# Refining an antibody Fv against a *Methanococcus maripaludis* protein

The target is the dinitrogenase iron-molybdenum cofactor biosynthesis domain-containing protein of *Methanococcus maripaludis*.

Target sequence: MRIAIASEGKDSNSEISSAAARAPYFLIYEDNKLIEAMKNPFAIGGGGAGWSVAHIMAKNKVDLFIAGKIGENLESALKGKNITFKEESGKKVSDIFEKM

Starting heavy chain (HC) and light chain (LC), each numbered sequentially: VH: EVQLVQSGAEVKKPGASVKVSCEASGYNLTDGIINWVRQATGQGPEWMGWMWAENDVSGYAQKFQGRVTLTGDTSISTAYMELSSLRSEDTAVYYCARSAITEESDAGGSFDLWGRGTLVTVSS VL: DIVMTQSPSILSASVGDRVTITCRASQTVNDDLAWYQQKPAEAPKLLIYKASNLLSGVPSRFSGSGSGTEFTLTISSLQPDDFGIYYCQQLHGPSRNFGQGTKVEIK

Computed backbone of the complex, before any changes:
């Protein structure tokens, strides 16, 4: 299962980002292990962040996308790619994996 | 100095393919998205798509899906645009252009750096 | 796709004139709009980003305004170097398309 988490920083100590499609980073986990700290090319400027980020997630075979907030455009784009999504506000990235 | 250096002019026959290169110099290719824009004589610019070399991901304008492929090679700091099944209507100048994606950019993701263009002529 | 429509298509003006070019979007693009200048046989050159921000090195006679669906580029006192074609571009939607252009030429 491959999970992407919108993150304010590069590591698991980072806060889960509520900027979602505009988050500075996406942390990609497979089997609860960080496999990539992906810099978000749409974090600043440029339109269509929701559609573009959903496209990136699909190309990286992401099954679940987690952010503090997920807006309407990103939600629609993720649904169109059959990617499950979940909101987790006020948490660190590492908090997602504490319930093993 | 920061620049985008494009490959030279090309003359192609209908049905062929063309591959235009765009080398990023003076900055890291992964610090921005490379966009491709074409312009036929007497017409406005036409956005073709974007390519992000770090993750090898591309997005395309609907008009060009299925005919254009955008790629990059970070080892030589070069982006590529390949257009297949060429027609005379594809005769145009093809530009690569950077959209900056970092807080260090002063252009807010707009196309702040352009190549000089590559003329592709499609004729029998 | 969001349709970008510029007016006028051609604008004849004299050196020293105040010039205003408009750009309309078929749906809101917020402030995700750029303005470019293109001279013959050259690539477009970025002038204005995020609707109203002047790129460093662009003369202060250029200014941009607007948000949502209507935008303007103003040249306060036209100079000889300012004749050319001007394009707006939306950067809000999944496409990043341009307007059809406004040619500014000598009256």
């Amino acid at each position: 299962m491959r999970i992407a988490i919108a993150s304010e920083g590069k590591d698991s100590n980072s806060e889960i980002s509520s900027a979602a499609a505009r988050a500075p980073y996406f942390l990609i986990y497979e089997d609860n292990k960080l496999i990539e700290a992906m810099k978000n090319p749409f974090a600043i400027g440029g339109g269509g962040a929701g559609w573009s980020v959903a496209h990136i997630m699909a190309k990286n075979k992401v099954d679940l996308f987690i952010a503090g907030k997920i807006g309407e455009n990103l939600e629609s784009a993720l649904k169109g790619k059959n990617i499950t999504f979940k909101e987790e506000s006020g948490k660190k990235v590492s908090d997602i994996f504490e319930k093993m | 100095e920061v620049q985008l250096v494009q490959s030279g002019a090309e003359v192609k026959k209908p049905g062929a393919s063309v591959k235009v290169s765009c080398e990023a110099s003076g900055y890291n290719l992964t610090d921005g998205i490379i966009n491709w824009v074409r312009q036929a004589t007497g017409q406005g610019p036409e956005w073709m798509g974007w390519m992000w070399a770090e993750n090898d991901v591309s997005g395309y304008a609907q008009k060009f899906q299925g005919r254009v492929t955008l790629t990059g090679d970070t080892s030589i700091s070069t982006a590529y645009m390949e257009l297949s099944s060429l027609r005379s209507e594809d005769t145009a100048v093809y530009y690569c252009a950077r959209s900056a994606i970092t807080e260090e950019s002063d252009a807010g993701g707009s196309f702040d750096l352009w190549g000089r263009g590559t003329l592709v002529t499609v004729s029998s | 796709d969001i349709v970008m429509t510029q007016s006028p298509s051609i604008l004849s003006a004299s050196v020293g004139d105040r010039v205003t070019i408009t750009c309309r979007a078929s749906q809101t693009v917020n402030d995700d709009l750029a303005w470019y200048q293109q001279k013959p046989a050259e690539a477009p050159k970025l002038l204005i980003y995020k609707a109203s921000n002047l790129l460093s090195g662009v003369p202060s006679r250029f200014s941009g305004s607007g948000s949502g669906t209507e935008f303007t580029l103003t040249i306060s006192s036209l100079q000889p170097d300012d004749f050319g074609i001007y394009y707006c571009q939306q950067l809000h939607g999944p496409s990043r398309n341009f307007g059809q252009g406004t040619k500014v030429e000598i009256k």

All structures and binding outcomes here are computed predictions, not measurements.

## HC CDR3 at target P41 and I44

The first variant combines HC I101V and HC E103A. In the starting design, our initial reference, the isoleucine rests on target P41 and the glutamate on target I44. The pair probably impairs binding. No reliable pose emerges. Shortening both side chains may remove useful packing, but their effects cannot be separated.

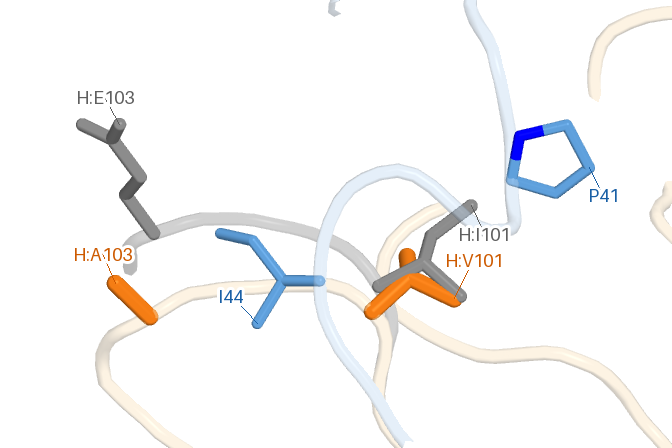
HC I101V and HC E103A near target P41 and I44, with old side chains gray, new ones orange and target residues blue. Each close-up shows one of several predicted models, with close polar atoms joined by dashes; the discussion ignores those that don't recur across predictions.

HC I101T changes only the residue lying against target P41. With this swap, binding should stay about the same, so the reference stands. Threonine still touches P41, perhaps because it shares isoleucine's branched shape.

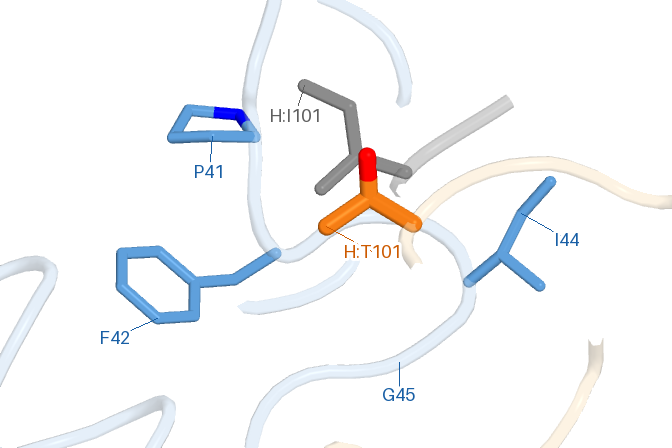
HC I101T with target P41, F42, I44 and G45.

## LC CDR3 and the neighboring HC loops

LC L91W enlarges a residue whose backbone hydrogen-bonds to that of target G47. In this model, the swap appears to leave the antibody worse at binding. Its placement becomes uncertain. An indole may be too bulky where two backbones approach so closely.

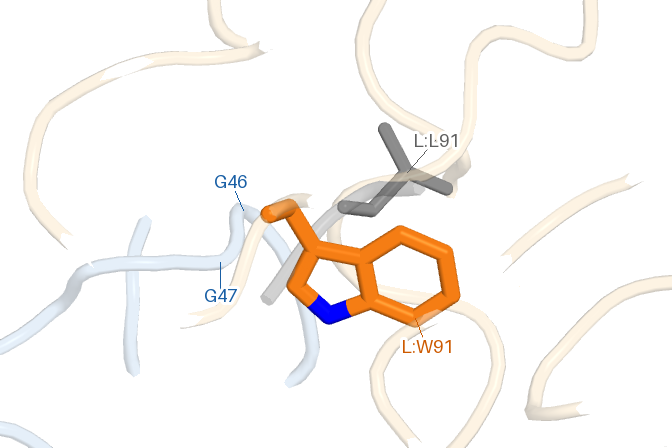
LC L91W beside target G46 and G47.

The next variant pairs HC S58Y with LC P94L. The serine makes a backbone hydrogen bond to target H55, and the proline lies against target W51. The predicted effect is to reduce binding, and the complex cannot be modeled with confidence. Tyrosine might crowd the interface, or losing proline might loosen LC CDR3.

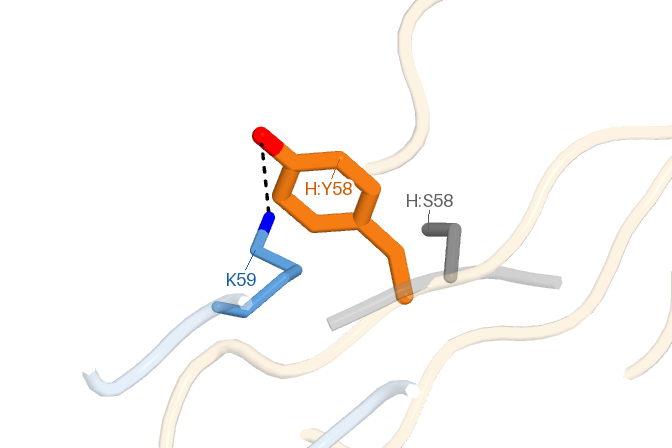
HC S58Y near target K59.

HC A107S and LC H92Y come together. The alanine has no stable target contact, while the histidine shares a backbone-to-backbone hydrogen bond with target G48. Predicted binding after these swaps is far better than that of the reference, and both are carried forward.

LC Y92 hydrogen-bonds to target N73, while HC S107 still has no steady partner on the target. Elsewhere, LC D32 gains a salt bridge with target R22, LC L91 meets target G46 and HC W50 meets target S52, although HC N55 loses its hydrogen bond to target E36. Tyrosine's longer reach toward the asparagine amide is a plausible cause, but neither swap is tested alone.

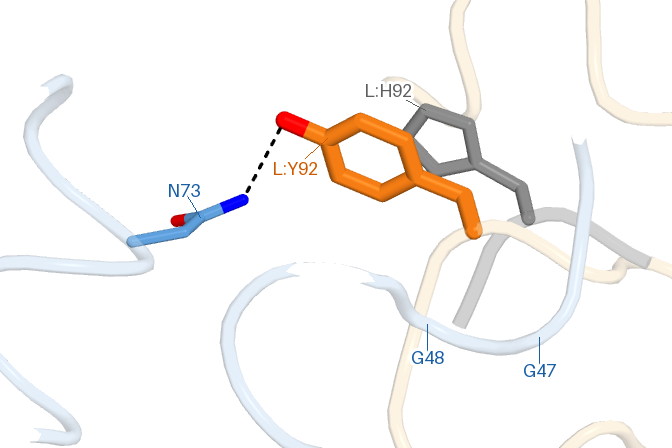
LC H92Y with target G47, G48 and N73.

## HC CDR2 and the CDR3 loops

HC G59Y and HC I101Y place rings where the glycine grazes target H55 and the isoleucine covers target P41. Against the new reference, the pair counts as a predicted loss.

HC Y59 packs against target H55, and HC Y101 against target P41 and I44. HC N55 also reaches target M38. However, LC D32 trades its salt bridge for a hydrogen bond to the target G47 backbone, and LC L91 loses its contacts with target G46 and G48. Added bulk on the HC side may pull the LC out of position.

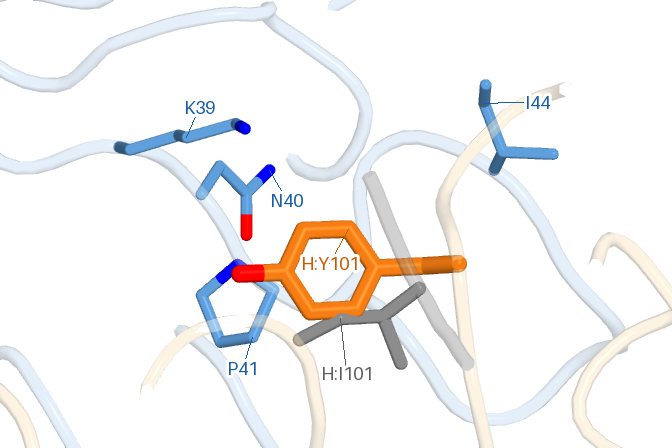
HC I101Y with target K39, N40, P41 and I44.

HC I101K puts a positive charge at the contact with target P41. This swap probably impairs binding severely, and it yields no dependable pose. Since threonine is tolerated, polarity alone seems an unlikely cause. Lysine's length and charge may suit this nonpolar ring poorly.

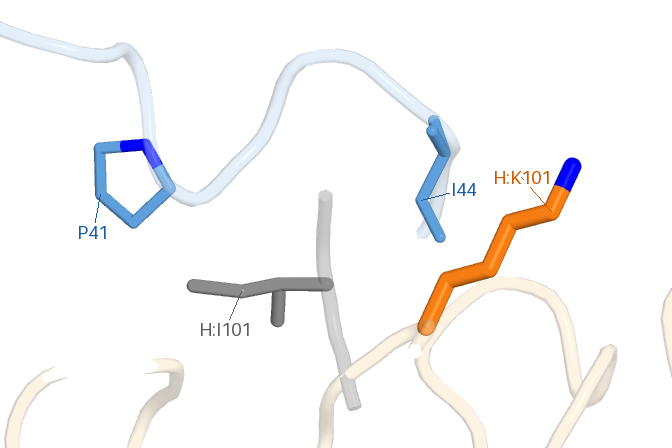
HC I101K laid onto the reference pose, near target P41 and I44.

HC V57D and LC Y92R replace a valine touching target I56 and K59 and the tyrosine bonded to target N73. When both are applied, binding should weaken greatly. The model finds no convincing arrangement. Burying aspartate beside target I56 could be costly, as could losing the tyrosine's bond.

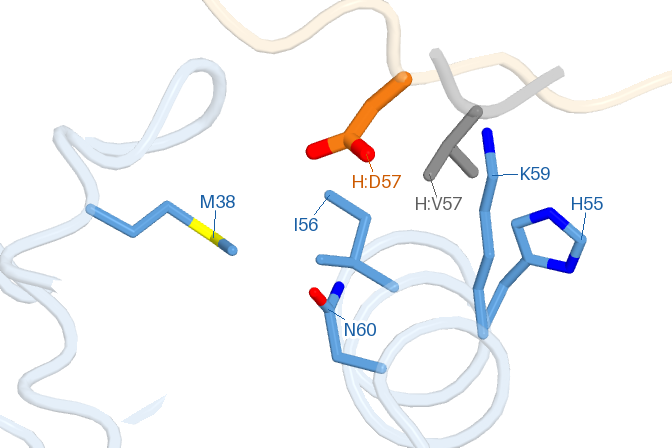
HC V57D with target M38, H55, I56, K59 and N60.

## Along the target helix at W51 and H55

LC P94M exchanges the proline on target W51 for a flexible side chain. In this model, the antibody appears far worse at binding. Methionine still touches W51, and LC Y92 gains a backbone bond with target G48, but the salt bridge from LC D32 to target R22 disappears. Proline may be holding the loop in shape, which would also fit the earlier leucine variant.

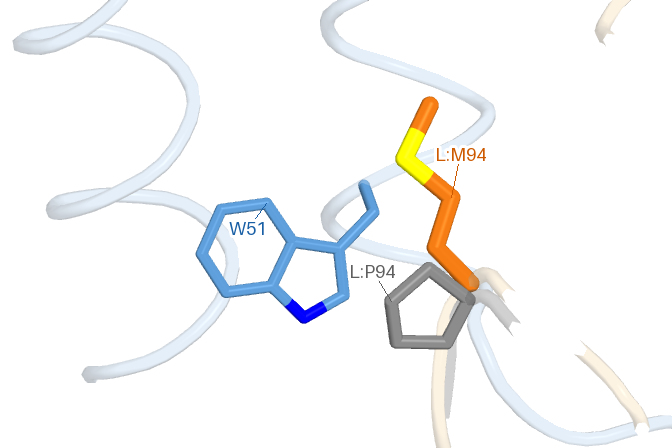
LC P94M beside target W51.

HC S58A removes the hydroxyl from a residue that bonds to target H55 through its backbone. The expected effect is to reduce binding. That bond survives, and LC Y92 adds a backbone bond with target G48, so the contacts do not explain the decline.

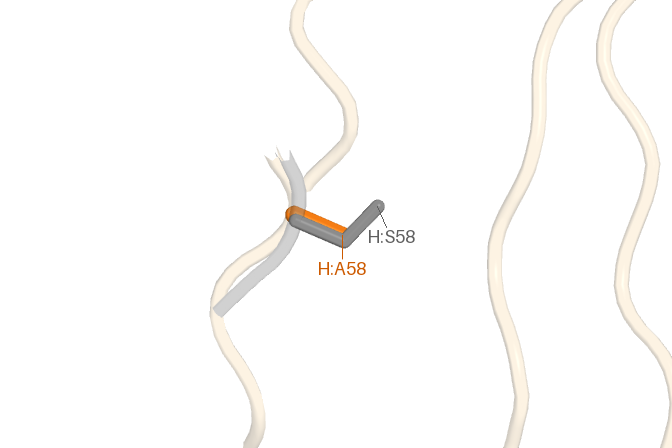
HC S58A, with no target residue close enough to be drawn.

## The CDR3 loops near target K39 and G48

HC T102E and LC G93D introduce acids where the threonine leans on target K39 and the glycine brushes target G48. Predicted binding is far worse than that of the reference. No trustworthy pose results, despite the prospect of pairing glutamate with lysine. LC position 93 may need glycine's small size, though either swap could be responsible.

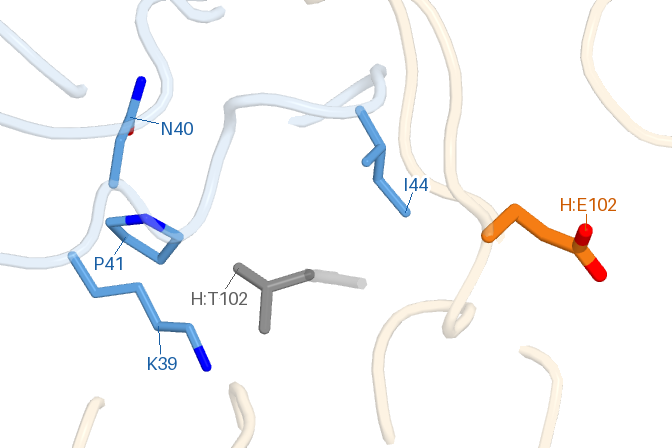
HC T102E laid onto the reference pose, with target K39, N40, P41 and I44.

HC E103T alters a residue with no lasting target contact in the current reference. It counts as a large loss for predicted binding. Threonine makes no steady contact either. LC L91 loses its packing with target G46, while hydrogen bonds appear from HC N55 to target E36 and from the LC Y92 backbone to target G48. These shifts hardly explain so large a drop, which may reflect loop shape or charge.

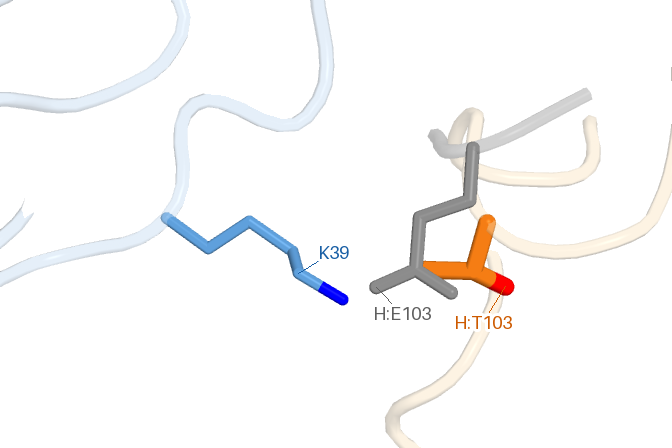
HC E103T near target K39.

## HC CDR2 and LC CDR3 around the target helix

HC V57Q changes the valine that packs against target I56 and K59. The swap probably impairs binding sharply, and the antibody cannot be placed reliably. Together with the aspartate variant, this suggests that the site prefers a compact, nonpolar side chain.

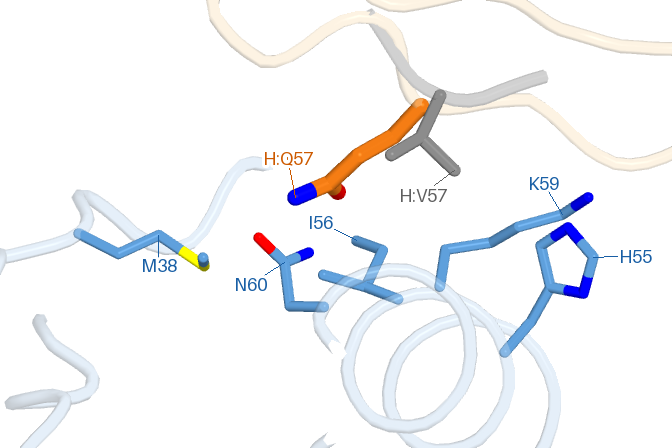
HC V57Q laid onto the reference pose, with target M38, H55, I56, K59 and N60.

LC R96L removes an arginine that touches target G47 and hydrogen-bonds to both its backbone and target S52. When this swap is applied, binding should strengthen, and the variant becomes the reference. Leucine keeps the packing against G47, while HC W50 now hydrogen-bonds to target S52. The likely benefit is that a charge leaves the interface while the serine still has a polar partner.

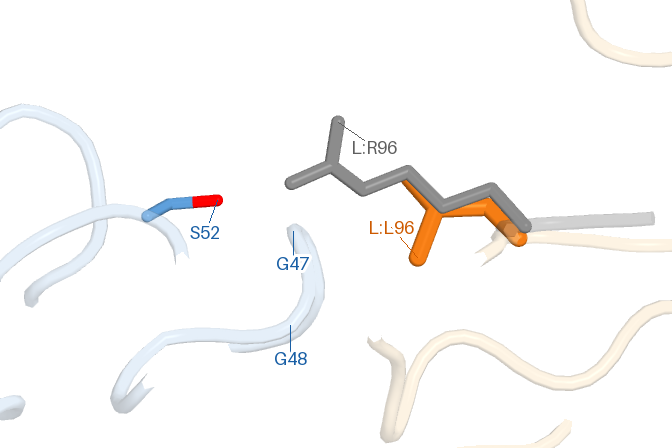
LC R96L with target G47, G48 and S52.

HC W52L and LC Y92F trim two aromatic residues. The tryptophan spans target M38, P41 and I56, and the tyrosine both touches and hydrogen-bonds to target N73. In this model, the pair appears to leave the antibody far worse at binding, and neither swap is kept. The pose is unresolved. Leucine offers less surface than an indole and phenylalanine lacks the hydroxyl, so either loss could matter.

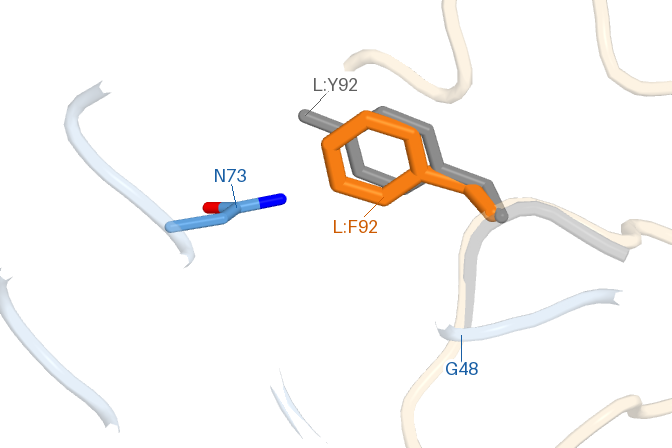
LC Y92F with target G48 and N73.

## The assembled interface

The best design carries HC A107S, LC H92Y and LC R96L, and is predicted to bind far better than the starting antibody.

Final sequences: VH: EVQLVQSGAEVKKPGASVKVSCEASGYNLTDGIINWVRQATGQGPEWMGWMWAENDVSGYAQKFQGRVTLTGDTSISTAYMELSSLRSEDTAVYYCARSAITEESDSGGSFDLWGRGTLVTVSS VL: DIVMTQSPSILSASVGDRVTITCRASQTVNDDLAWYQQKPAEAPKLLIYKASNLLSGVPSRFSGSGSGTEFTLTISSLQPDDFGIYYCQQLYGPSLNFGQGTKVEIK

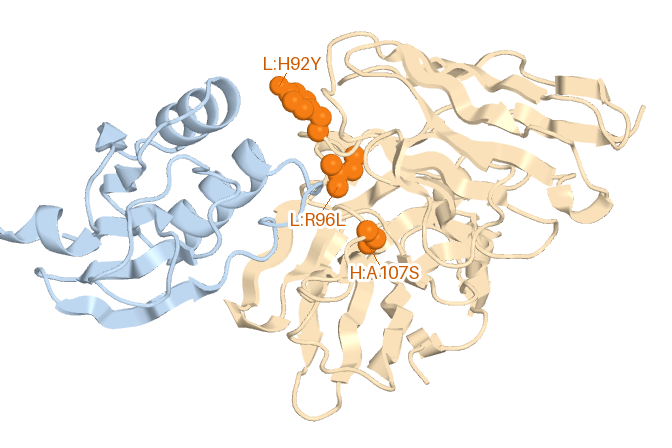
The final complex, with the target pale blue, the antibody pale orange and side chains that differ from the start as orange spheres.

On the HC side, the predictions favor nonpolar packing. HC I33, W50, W52 and I101 together cover target M38, P41, F42 and I56. Hydrogen bonds join HC W50, N55 and S58 to target S52, N60 and H55, respectively. HC position 101 appears to suit a modest, branched side chain such as isoleucine or threonine, and HC position 57 a compact, nonpolar one against target K59.

On the LC side, they favor a close fit to target G46 through G48, with leucines at LC positions 91 and 96 and backbone bonds from LC L91, joined by one from HC G108. Around this fit, the preferred design has LC Y92 bonded to target N73, the rigid LC P94 against target W51, and the acidic LC D32 paired with target R22.

The predictions argue against extra bulk at LC position 91, lysine at HC position 101, polar replacements for HC V57 and new packing that costs the salt bridge. They also favor keeping HC S58 and HC E103, whose side chains seem to matter more than their contacts suggest.